# Designing an antibody against ribosomal protein uS17

The target is bacterial uS17, a protein of the small ribosomal subunit. Its site combines short strands with loops and mixes charged side chains, hydrophobic patches and exposed backbone.

Target sequence: MTNKTVKTAKDKKPQPAATPRPQVVHKKFQGVVVSDKMKKTLVVRVERVKLHPKYHKRYVVSRNYKVHDESGLYHIGDRVSFVECRPLSKEKRWRVVKNNR

Starting antibody Fv: VH: QVQLVQSGAEVKKPGSSVKVSCKASGGTYGRQIISWVRQAPGQGLEWMGWILINLGRTNYAQKFQGRVIITADESSNTAYMELNSLKSEDTAVYYCAKRLSSVSYYRGRLPVKMEIIWGQGTMVTVSS VL: DIVLTQTPLSLPVSLGDQASISCRSSQSLVDSNGFIYQHWYLQKPGQSPKLLIYKVSNRASGVPDRFSGSGSGTDFTLKISRVEAEDLGVYFCSQSLNGLIWTFGAGTKLELK

Co-folded model of the target and the binder:
């Protein structure tokens, strides 16, 4: 459940010992860059193994994501982690998790 | 086939500057990051910095901050490394290098290999 | 700054010997996404360096299978199962971010006894 910070003024009472509100946790994926031809946009392929509910056999599904890369440092073949973010364009609502190194 | 061709050898006096070019020819679309590495005679490899050509973004090794300027001309796929205030210790072969990567999807496989292409090197001699 | 320390700095061998070169990083090379960008280069006399092993253990194109790389976090090893004359030269440990070239170890000279 995503809640944005809205209307912060309501926090007024003396310091309660209350637990902070849960922070939004964005879904994180990892995949391999399969295209780096666009400025600041990667195409990243994520593969997952699924179990067929009827036949109980494993099979692979894959999906390509358009992922924003502000750094510009990732290349085809790099493994990247990315998270959901506010849409940056019609097709781009994912961004690279920053590398702290 | 991608090749990196560097400008020719130079002889410089202390206190002067040198600008070495590195032209990437035959290329693939996508990002172009050119790294600069030097090697003094009989010594190891020393990374100087890189440039992401199509964004003009650079990163310099701390040792060279303030003396090195890496630039690029995206239209000609050429990067430049300028080193100022030259000293005799700057006598070295200067290399540019570029990562090549390819992805070939076949029958549910995503084989990826990485290659690094190096320029031929540019000898810069600093002598009084 | 990350420092890569190679040992030994000089490795005299006879042809056919097994050779082993160690590289230790002053900091973990595992990035915040769990990836490791540690590489090995070979430079033969009078030539530009060439990529030998990338991302710890992957052989570059055209590299014979007598070369193998291994390691984790801070400690990395390059092994040559049977040294041939074409393998002589200087081996550099390297690390990069996202496949870029950032730093090098001091090098290990593989030379005949």
């Amino acid at each position: 459940m995503t809640n944005k910070t809205v209307k912060t003024a309501k926090d007024k009472k003396p310091q309660p010992a209350a637990t902070p509100r849960p922070q939004v946790v964005h879904k994180k994926f990892q995949g391999v860059v399969v295209s780096d031809k666009m400025k600041k946009t990667l195409v990243v392929r994520v593969e997952r193994v699924k179990l067929h509910p009827k036949y109980h056999k494993r099979y692979v599904v894959s999906r390509n994501y358009k992922v924003h890369d502000e750094s510009g440092l990732y290349h085809i073949g790099d493994r990247v982690s990315f998270v959901e973010c506010r849409p940056l364009s019609k097709e781009k609502r994912w961004r690279v998790v920053k590398n702290n190194r | 086939q991608v090749q990196l061709v560097q400008s020719g050898a130079e002889v410089k006096k202390p206190g002067s500057s040198v600008k070495v070019s590195c032209k990437a020819s035959g290329g693939t679309y996508g990002r172009q990051i050119i790294s600069w590495v030097r090697q003094a005679p009989g010594q190891g490899l020393e990374w100087m910095g890189w440039i992401l050509i199509n964004l003009g973004r650079t990163n310099y090794a701390q040792k060279f901050q303030g003396r090195v300027i890496i630039t690029a001309d995206e239209s000609s796929n050429t990067a430049y490394m300028e080193l100022n205030s030259l000293k005799s210790e700057d006598t070295a072969v200067y290399y540019c290098a570029k990562r090549l990567s390819s992805v070939s999807y076949y029958r549910g496989r995503l084989p990826v290999k990485m290659e690094i292409i190096w320029g031929q090197g540019t000898m810069v001699t600093v002598s009084s | 700054d990350i420092v890569l320390t190679q040992t030994p700095l000089s490795l005299p061998v006879s042809l056919g010997d097994q050779a082993s070169i160690s590289c230790r990083s002053s900091q973990s090379l595992v990035d915040s996404n769990g990836f490791i960008y540690q590489h090995w280069y070979l430079q033969k006399p009078g030539q530009s360096p060439k990529l030998l092993i990338y991302k710890v253990s992957n052989r570059a194109s055209g590299v014979p299978d007598r070369f193998s790389g291994s390691g984790s976090g801070t400690d990395f090893t390059l092994k040559i199962s049977r040294v041939e004359a074409e393998d002589l030269g200087v081996y550099f440990c390297s690390q990069s971010l996202n496949g870029l070239i950032w730093t090098f170890g001091a090098g290990t000279k593989l030379e005949l006894k």

HC and LC mark the antibody's heavy and light chains, each numbered sequentially; residues without a chain label belong to the target. Every structure and binding outcome here is computed, not measured.

At the start, HC R31 forms a salt bridge with D69, and HC R99 forms one with D78. HC I33 and HC W50 rest against L73, while the light chain reaches Q30, R79 and R101. Each variant is built on the working design, the best so far, and compared with it.

## HC R31L and LC L29I/F35L

If we introduce HC R31L and LC L29I/F35L, does predicted binding go down? Yes, it drops.

The variant has no reliable pose, so we can only reason from the old contacts. In CDR-H1, leucine cannot reproduce HC R31's salt bridge to D69 or its hydrogen bond to the G72 backbone. In CDR-L1, LC F35L removes a ring lying against R79, while LC L29 only grazes R101. The arginine is a plausible cause, but it is not tested alone.

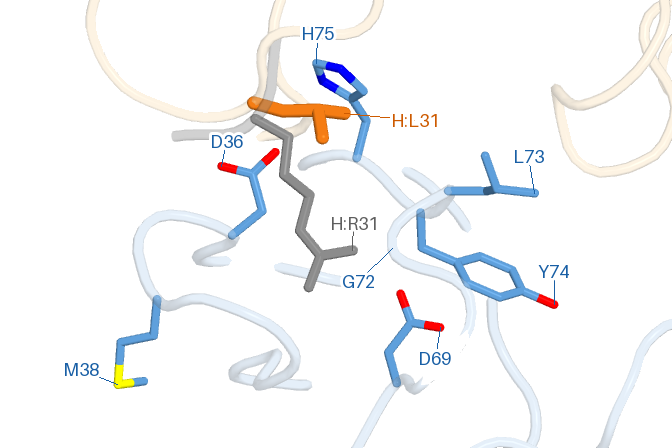
HC R31L is overlaid on the earlier pose near D36, D69 and G72, with the old side chain gray, the new one orange and target residues blue. Here and below, any dashes link polar atoms that lie close in one sampled model; the text goes by what most predictions agree on, which may be fewer bonds.

## HC V103H and LC L29D/N98L

Is HC V103H with LC L29D/N98L a predicted gain in affinity? No, modelled affinity falls.

Again the placement is uncertain. Histidine is larger and more polar than HC V103, which sits against I76 from CDR-H3. LC N98L alters a CDR-L3 contact with L73, and LC L29D puts a charge in a previously hydrophobic position. Any of them could be responsible.

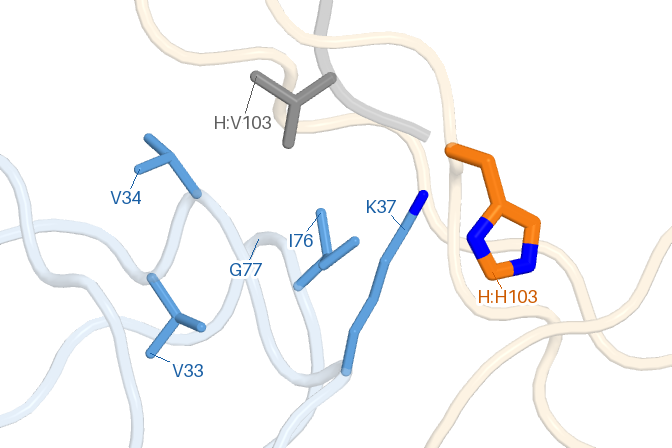
HC V103H is overlaid on the earlier pose beside V34, I76 and G77.

## HC L55H/S101R

True or false: HC L55H/S101R changes predicted binding very little. False; it deteriorates.

No dependable complex emerges. HC L55, in CDR-H2, leans on K39, and HC S101 hydrogen-bonds to the I76 backbone. Arginine may be too bulky for that close approach, and histidine may suit the lysine's hydrocarbon stem less well.

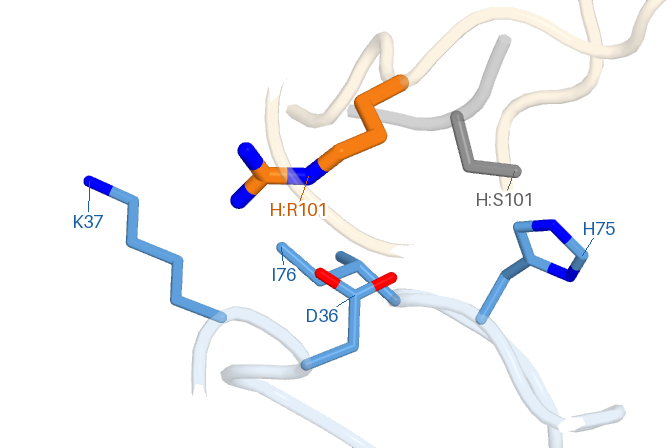
HC S101R is shown with D36, K37, H75 and I76.

## HC Y29E/L52N

Would HC Y29E/L52N make the binder better? Probably, yes, according to the prediction.

HC Y29 has no stable contact, whereas glutamate forms a salt bridge with K37. HC N52 keeps the leucine's contact with G72 and adds a hydrogen bond to its backbone, which glycine leaves accessible. HC R31 also gains hydrogen bonds with D36 and D69, though HC R57 loses one to S71. Both mutations plausibly help, and both enter the working design.

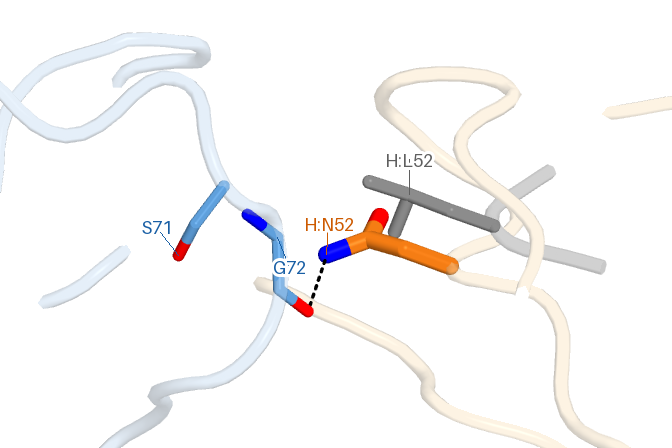
HC L52N is shown beside S71 and G72.

## HC R31S/G108N and LC N98G

Should HC R31S/G108N with LC N98G go into affinity maturation? No; the combination is predicted to undermine binding.

The model cannot place this variant with confidence. HC R31 now bonds to the backbones of K39, D69 and Y74 besides pairing with D69's charge, a network too wide for serine. HC G108 and LC N98 only brush E47 and Y74, respectively, although adding or removing a glycine can change loop shape.

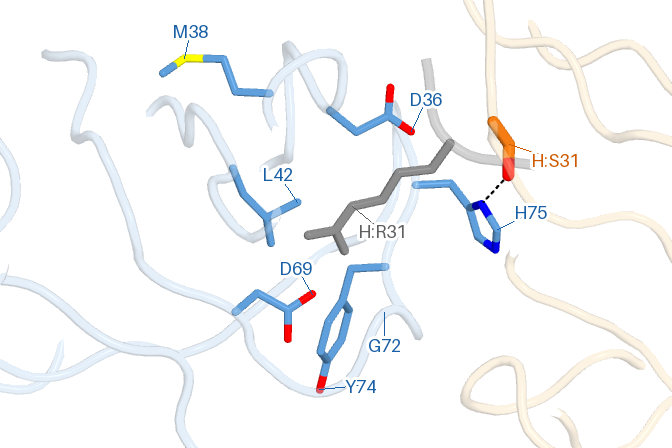
HC R31S is shown with D36, L42, D69 and Y74.

## HC S101R/V103G and LC N98D

How should HC S101R/V103G with LC N98D rank in predicted binding? Below the working design.

Glycine removes the HC V103 side chain that meets I76, and LC N98D adds a charge near Y74. As with the earlier HC S101R variant, no trustworthy pose results. That hints at limited room beside I76 and G77, but other mutations accompany the arginine both times.

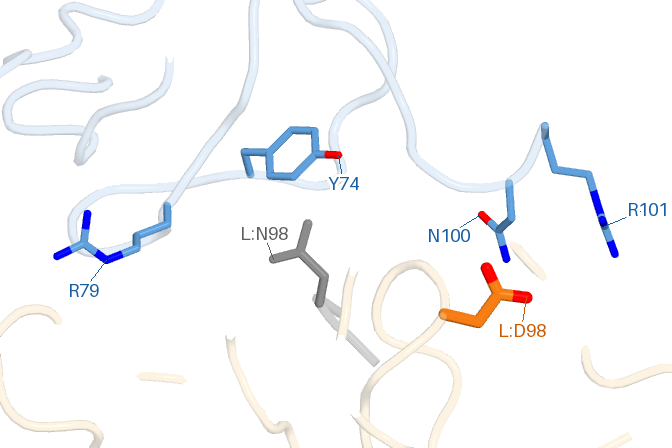
LC N98D is overlaid on the earlier pose near Y74, R79, N100 and R101.

## HC G30N/V112Q and LC S32T

If we make HC G30N/V112Q and LC S32T, does modelled binding weaken? Yes, it does.

HC G30 lies at the edge of D36 and K37, HC V112 rests on G77, and LC S32 hydrogen-bonds to N99. Each replacement is larger, so crowding is possible, but without a credible pose the cause stays open.

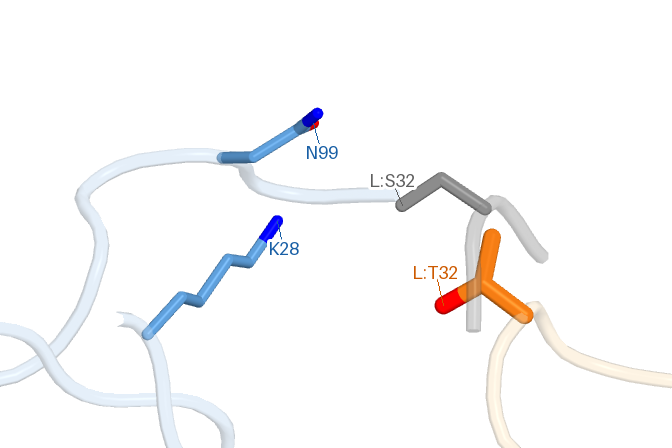
LC S32T is shown with K28 and N99.

## HC L55D/S101A and LC G99T

Does HC L55D/S101A with LC G99T bring a gain in predicted affinity? No, it brings a reduction.

Aspartate might be expected to pair with K39, but HC D55 loses that contact and only skims S71, perhaps because D69 and E70 make the neighborhood acidic. HC R31 also sheds hydrogen bonds with D36, K39 and D69. HC A101 settles against I76, while LC T99 finds no lasting partner.

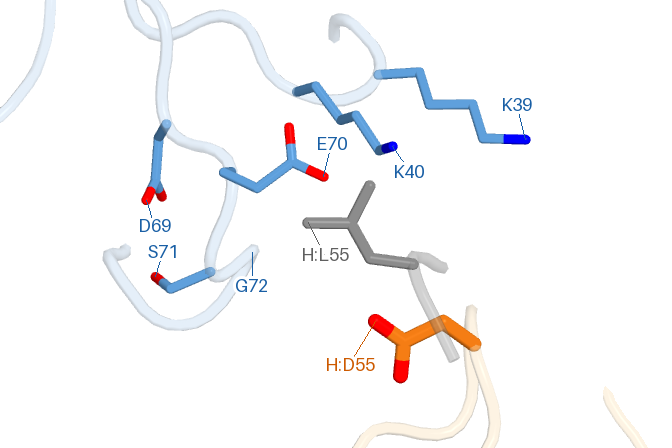
HC L55D is shown with K39, D69, E70 and S71.

## HC L100V/L110I/P111T

True or false: HC L100V/L110I/P111T leaves computed binding nearly unchanged. False; it improves.

All three lie in CDR-H3. HC I110 keeps the leucine's contacts with V32 and R45, trades V34 for E47, and hydrogen-bonds to E47 through its backbone. Nearby, the HC G108 backbone bonds to R45 and HC R109 gains a salt bridge with E47. Since HC V100 hardly reaches H75 and HC T111 makes no steady contact, the gain may come from a better-seated loop. All three are carried forward.

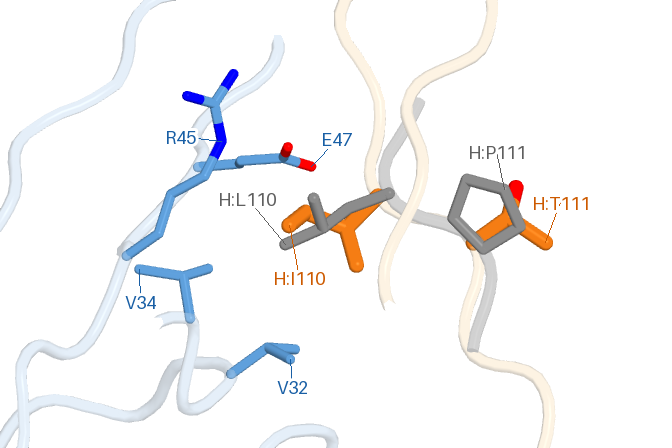
HC L110I/P111T is shown with V32, V34, R45 and E47.

## HC R31E/Y105V/G108I

Would HC R31E/Y105V/G108I make a better binder? Probably not; the prediction looks worse.

HC E31 loses the arginine's network and places a negative charge close to D36, where repulsion is likely. HC V105 preserves the tyrosine's contact with R45. HC I108 reaches V60, but the glycine's bond to R45 disappears, as does the HC R109 salt bridge with E47. Two separate regions may therefore suffer.

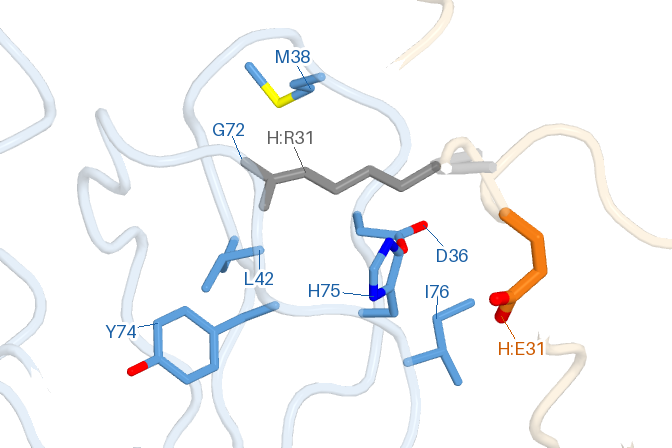
HC R31E is shown with D36, L42, Y74 and H75.

## HC V100L and LC S32G

Should HC V100L with LC S32G join the maturation round? It is optional; predicted binding seems unaffected.

Restoring HC L100 removes only a glancing contact with H75. LC S32 is by now marginal too, and glycine still skims N99, though LC D31 loses a hydrogen bond there. This suggests that HC L100V contributes little to the earlier gain. The working design stays as it is.

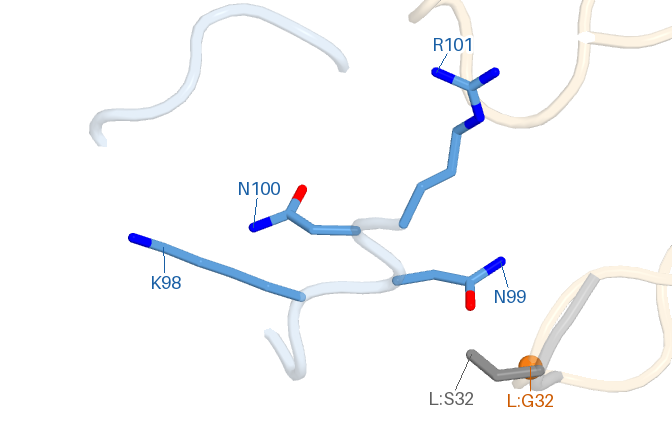
LC S32G is shown with K98, N99, N100 and R101.

## HC N54W/R109N and LC S28D

Where does HC N54W/R109N with LC S28D rank in modelled binding? Below the working design.

In CDR-H2, tryptophan turns a faint contact with K39 into packing across K37, M38 and K39. However, the short, neutral HC N109 gives up both the E47 salt bridge and the V60 contact, and LC D28 loses the serine's light touch on R101. Losing the arginine may outweigh the added surface.

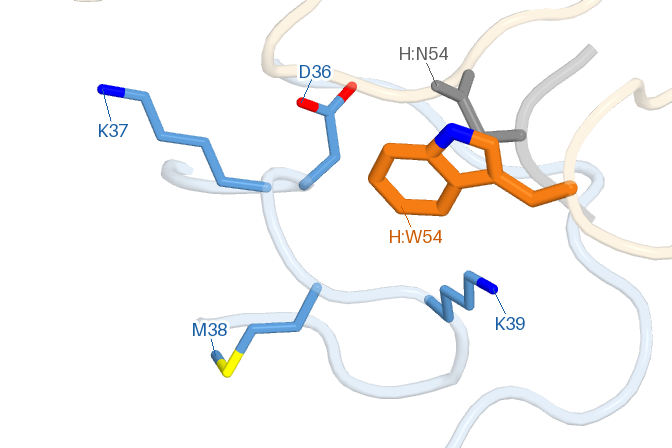
HC N54W is shown with D36, K37, M38 and K39.

## LC Y37N/L97R/G99L

If we introduce LC Y37N/L97R/G99L, does predicted binding go down? No, it goes up.

In CDR-L3, LC L99 supplies a hydrophobic side chain against Y74, where glycine only grazed L73. LC R97 replaces the leucine's packing on R101 with a hydrogen bond to the backbone of that C-terminal residue. LC N37 gives up just a slight contact with R79. The heavy chain also gains contacts with G72 and H75. Credit cannot be divided, and all three join the working design.

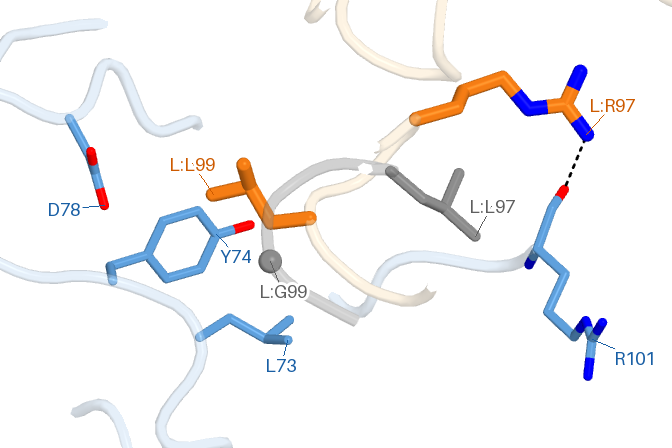
LC L97R/G99L is shown with L73, Y74, D78 and R101.

## HC R109K and LC N98H/I101M

Is HC R109K with LC N98H/I101M predicted to raise affinity? No, it is predicted to reduce it sharply.

HC K109 keeps the positive charge yet scarcely reaches E47 and leaves V60, suggesting that arginine's length and shape matter. LC H98 contacts R101 but loses the asparagine's packing on N99 and its bond to the N100 backbone. LC M101 lets go of R101. The large drop may reflect weaker holds in both chains at once.

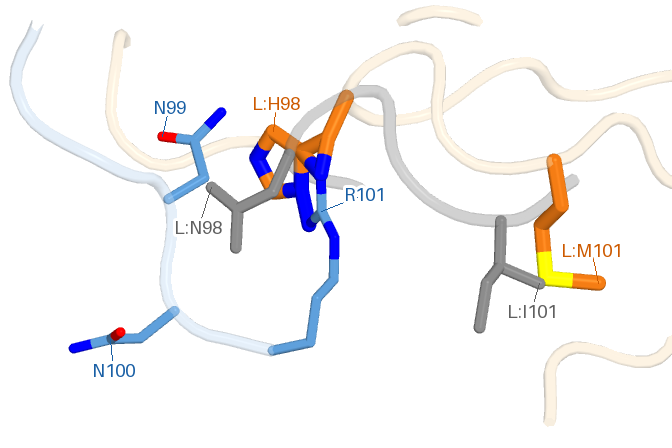
LC N98H/I101M is shown with N99, N100 and R101.

## HC R99S and LC L99I

True or false: HC R99S with LC L99I makes little difference to predicted binding. False; it worsens.

HC S99 still hydrogen-bonds with H75, but loses the arginine's packing there and its salt bridge to D78. LC I99, which branches closer to the backbone than leucine, leaves Y74 and only brushes L73. Heavy-chain contacts with G72 and H75 fade too. Either mutation could explain the decline.

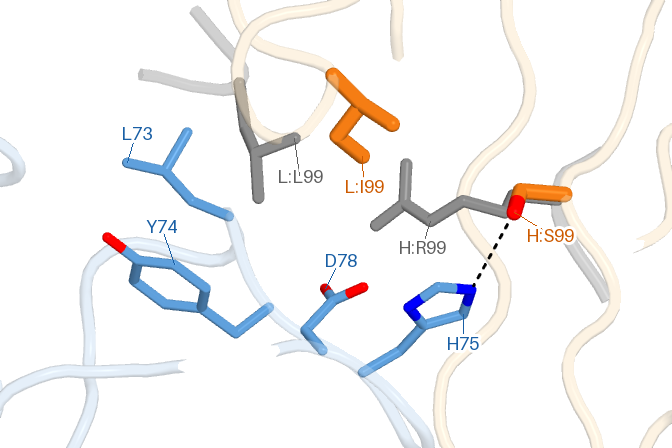
HC R99S and LC L99I are shown with L73, Y74, H75 and D78.

## The final design

The best design carries HC Y29E/L52N/L100V/L110I/P111T and LC Y37N/L97R/G99L. Its predicted binding is far better than the starting antibody's, and its modelled interface is moderately confident.

Final sequence: VH: QVQLVQSGAEVKKPGSSVKVSCKASGGTEGRQIISWVRQAPGQGLEWMGWININLGRTNYAQKFQGRVIITADESSNTAYMELNSLKSEDTAVYYCAKRVSSVSYYRGRITVKMEIIWGQGTMVTVSS VL: DIVLTQTPLSLPVSLGDQASISCRSSQSLVDSNGFINQHWYLQKPGQSPKLLIYKVSNRASGVPDRFSGSGSGTDFTLKISRVEAEDLGVYFCSQSRNLLIWTFGAGTKLELK

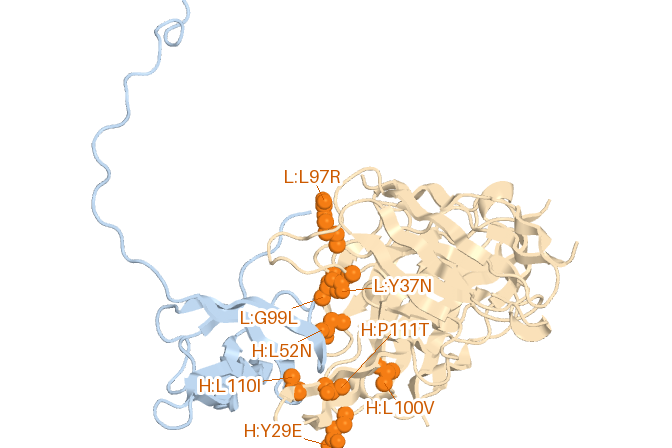
The final complex shows the target in pale blue and the binder in pale orange, with side chains that differ from the start as orange spheres.

## What uS17 wants from a binder

The predictions favor arginines facing the target's acidic residues: HC R31 at D69, HC R99 at D78 and HC R109 at E47. They also favor an acid, HC E29, opposite K37, and hydrogen bonds to exposed backbone from HC N52 at G72, LC N98 at N100 and LC R97 at R101.

Hydrophobic side chains complete the modelled interface. HC I33 and HC W50 cover L73, HC L55 lies along K39, HC I110 meets V32 and R45, LC F35 rests on R79, and LC L99 meets Y74.

Because mutations are tested in groups, the cautions are inferences. The predictions argue against replacing the three heavy-chain arginines, even with lysine at HC 109, against acids at HC 31 or HC 55, against a bulky residue at HC 101, and against disturbing the CDR-L3 contacts with Y74 and the target's C-terminal tail.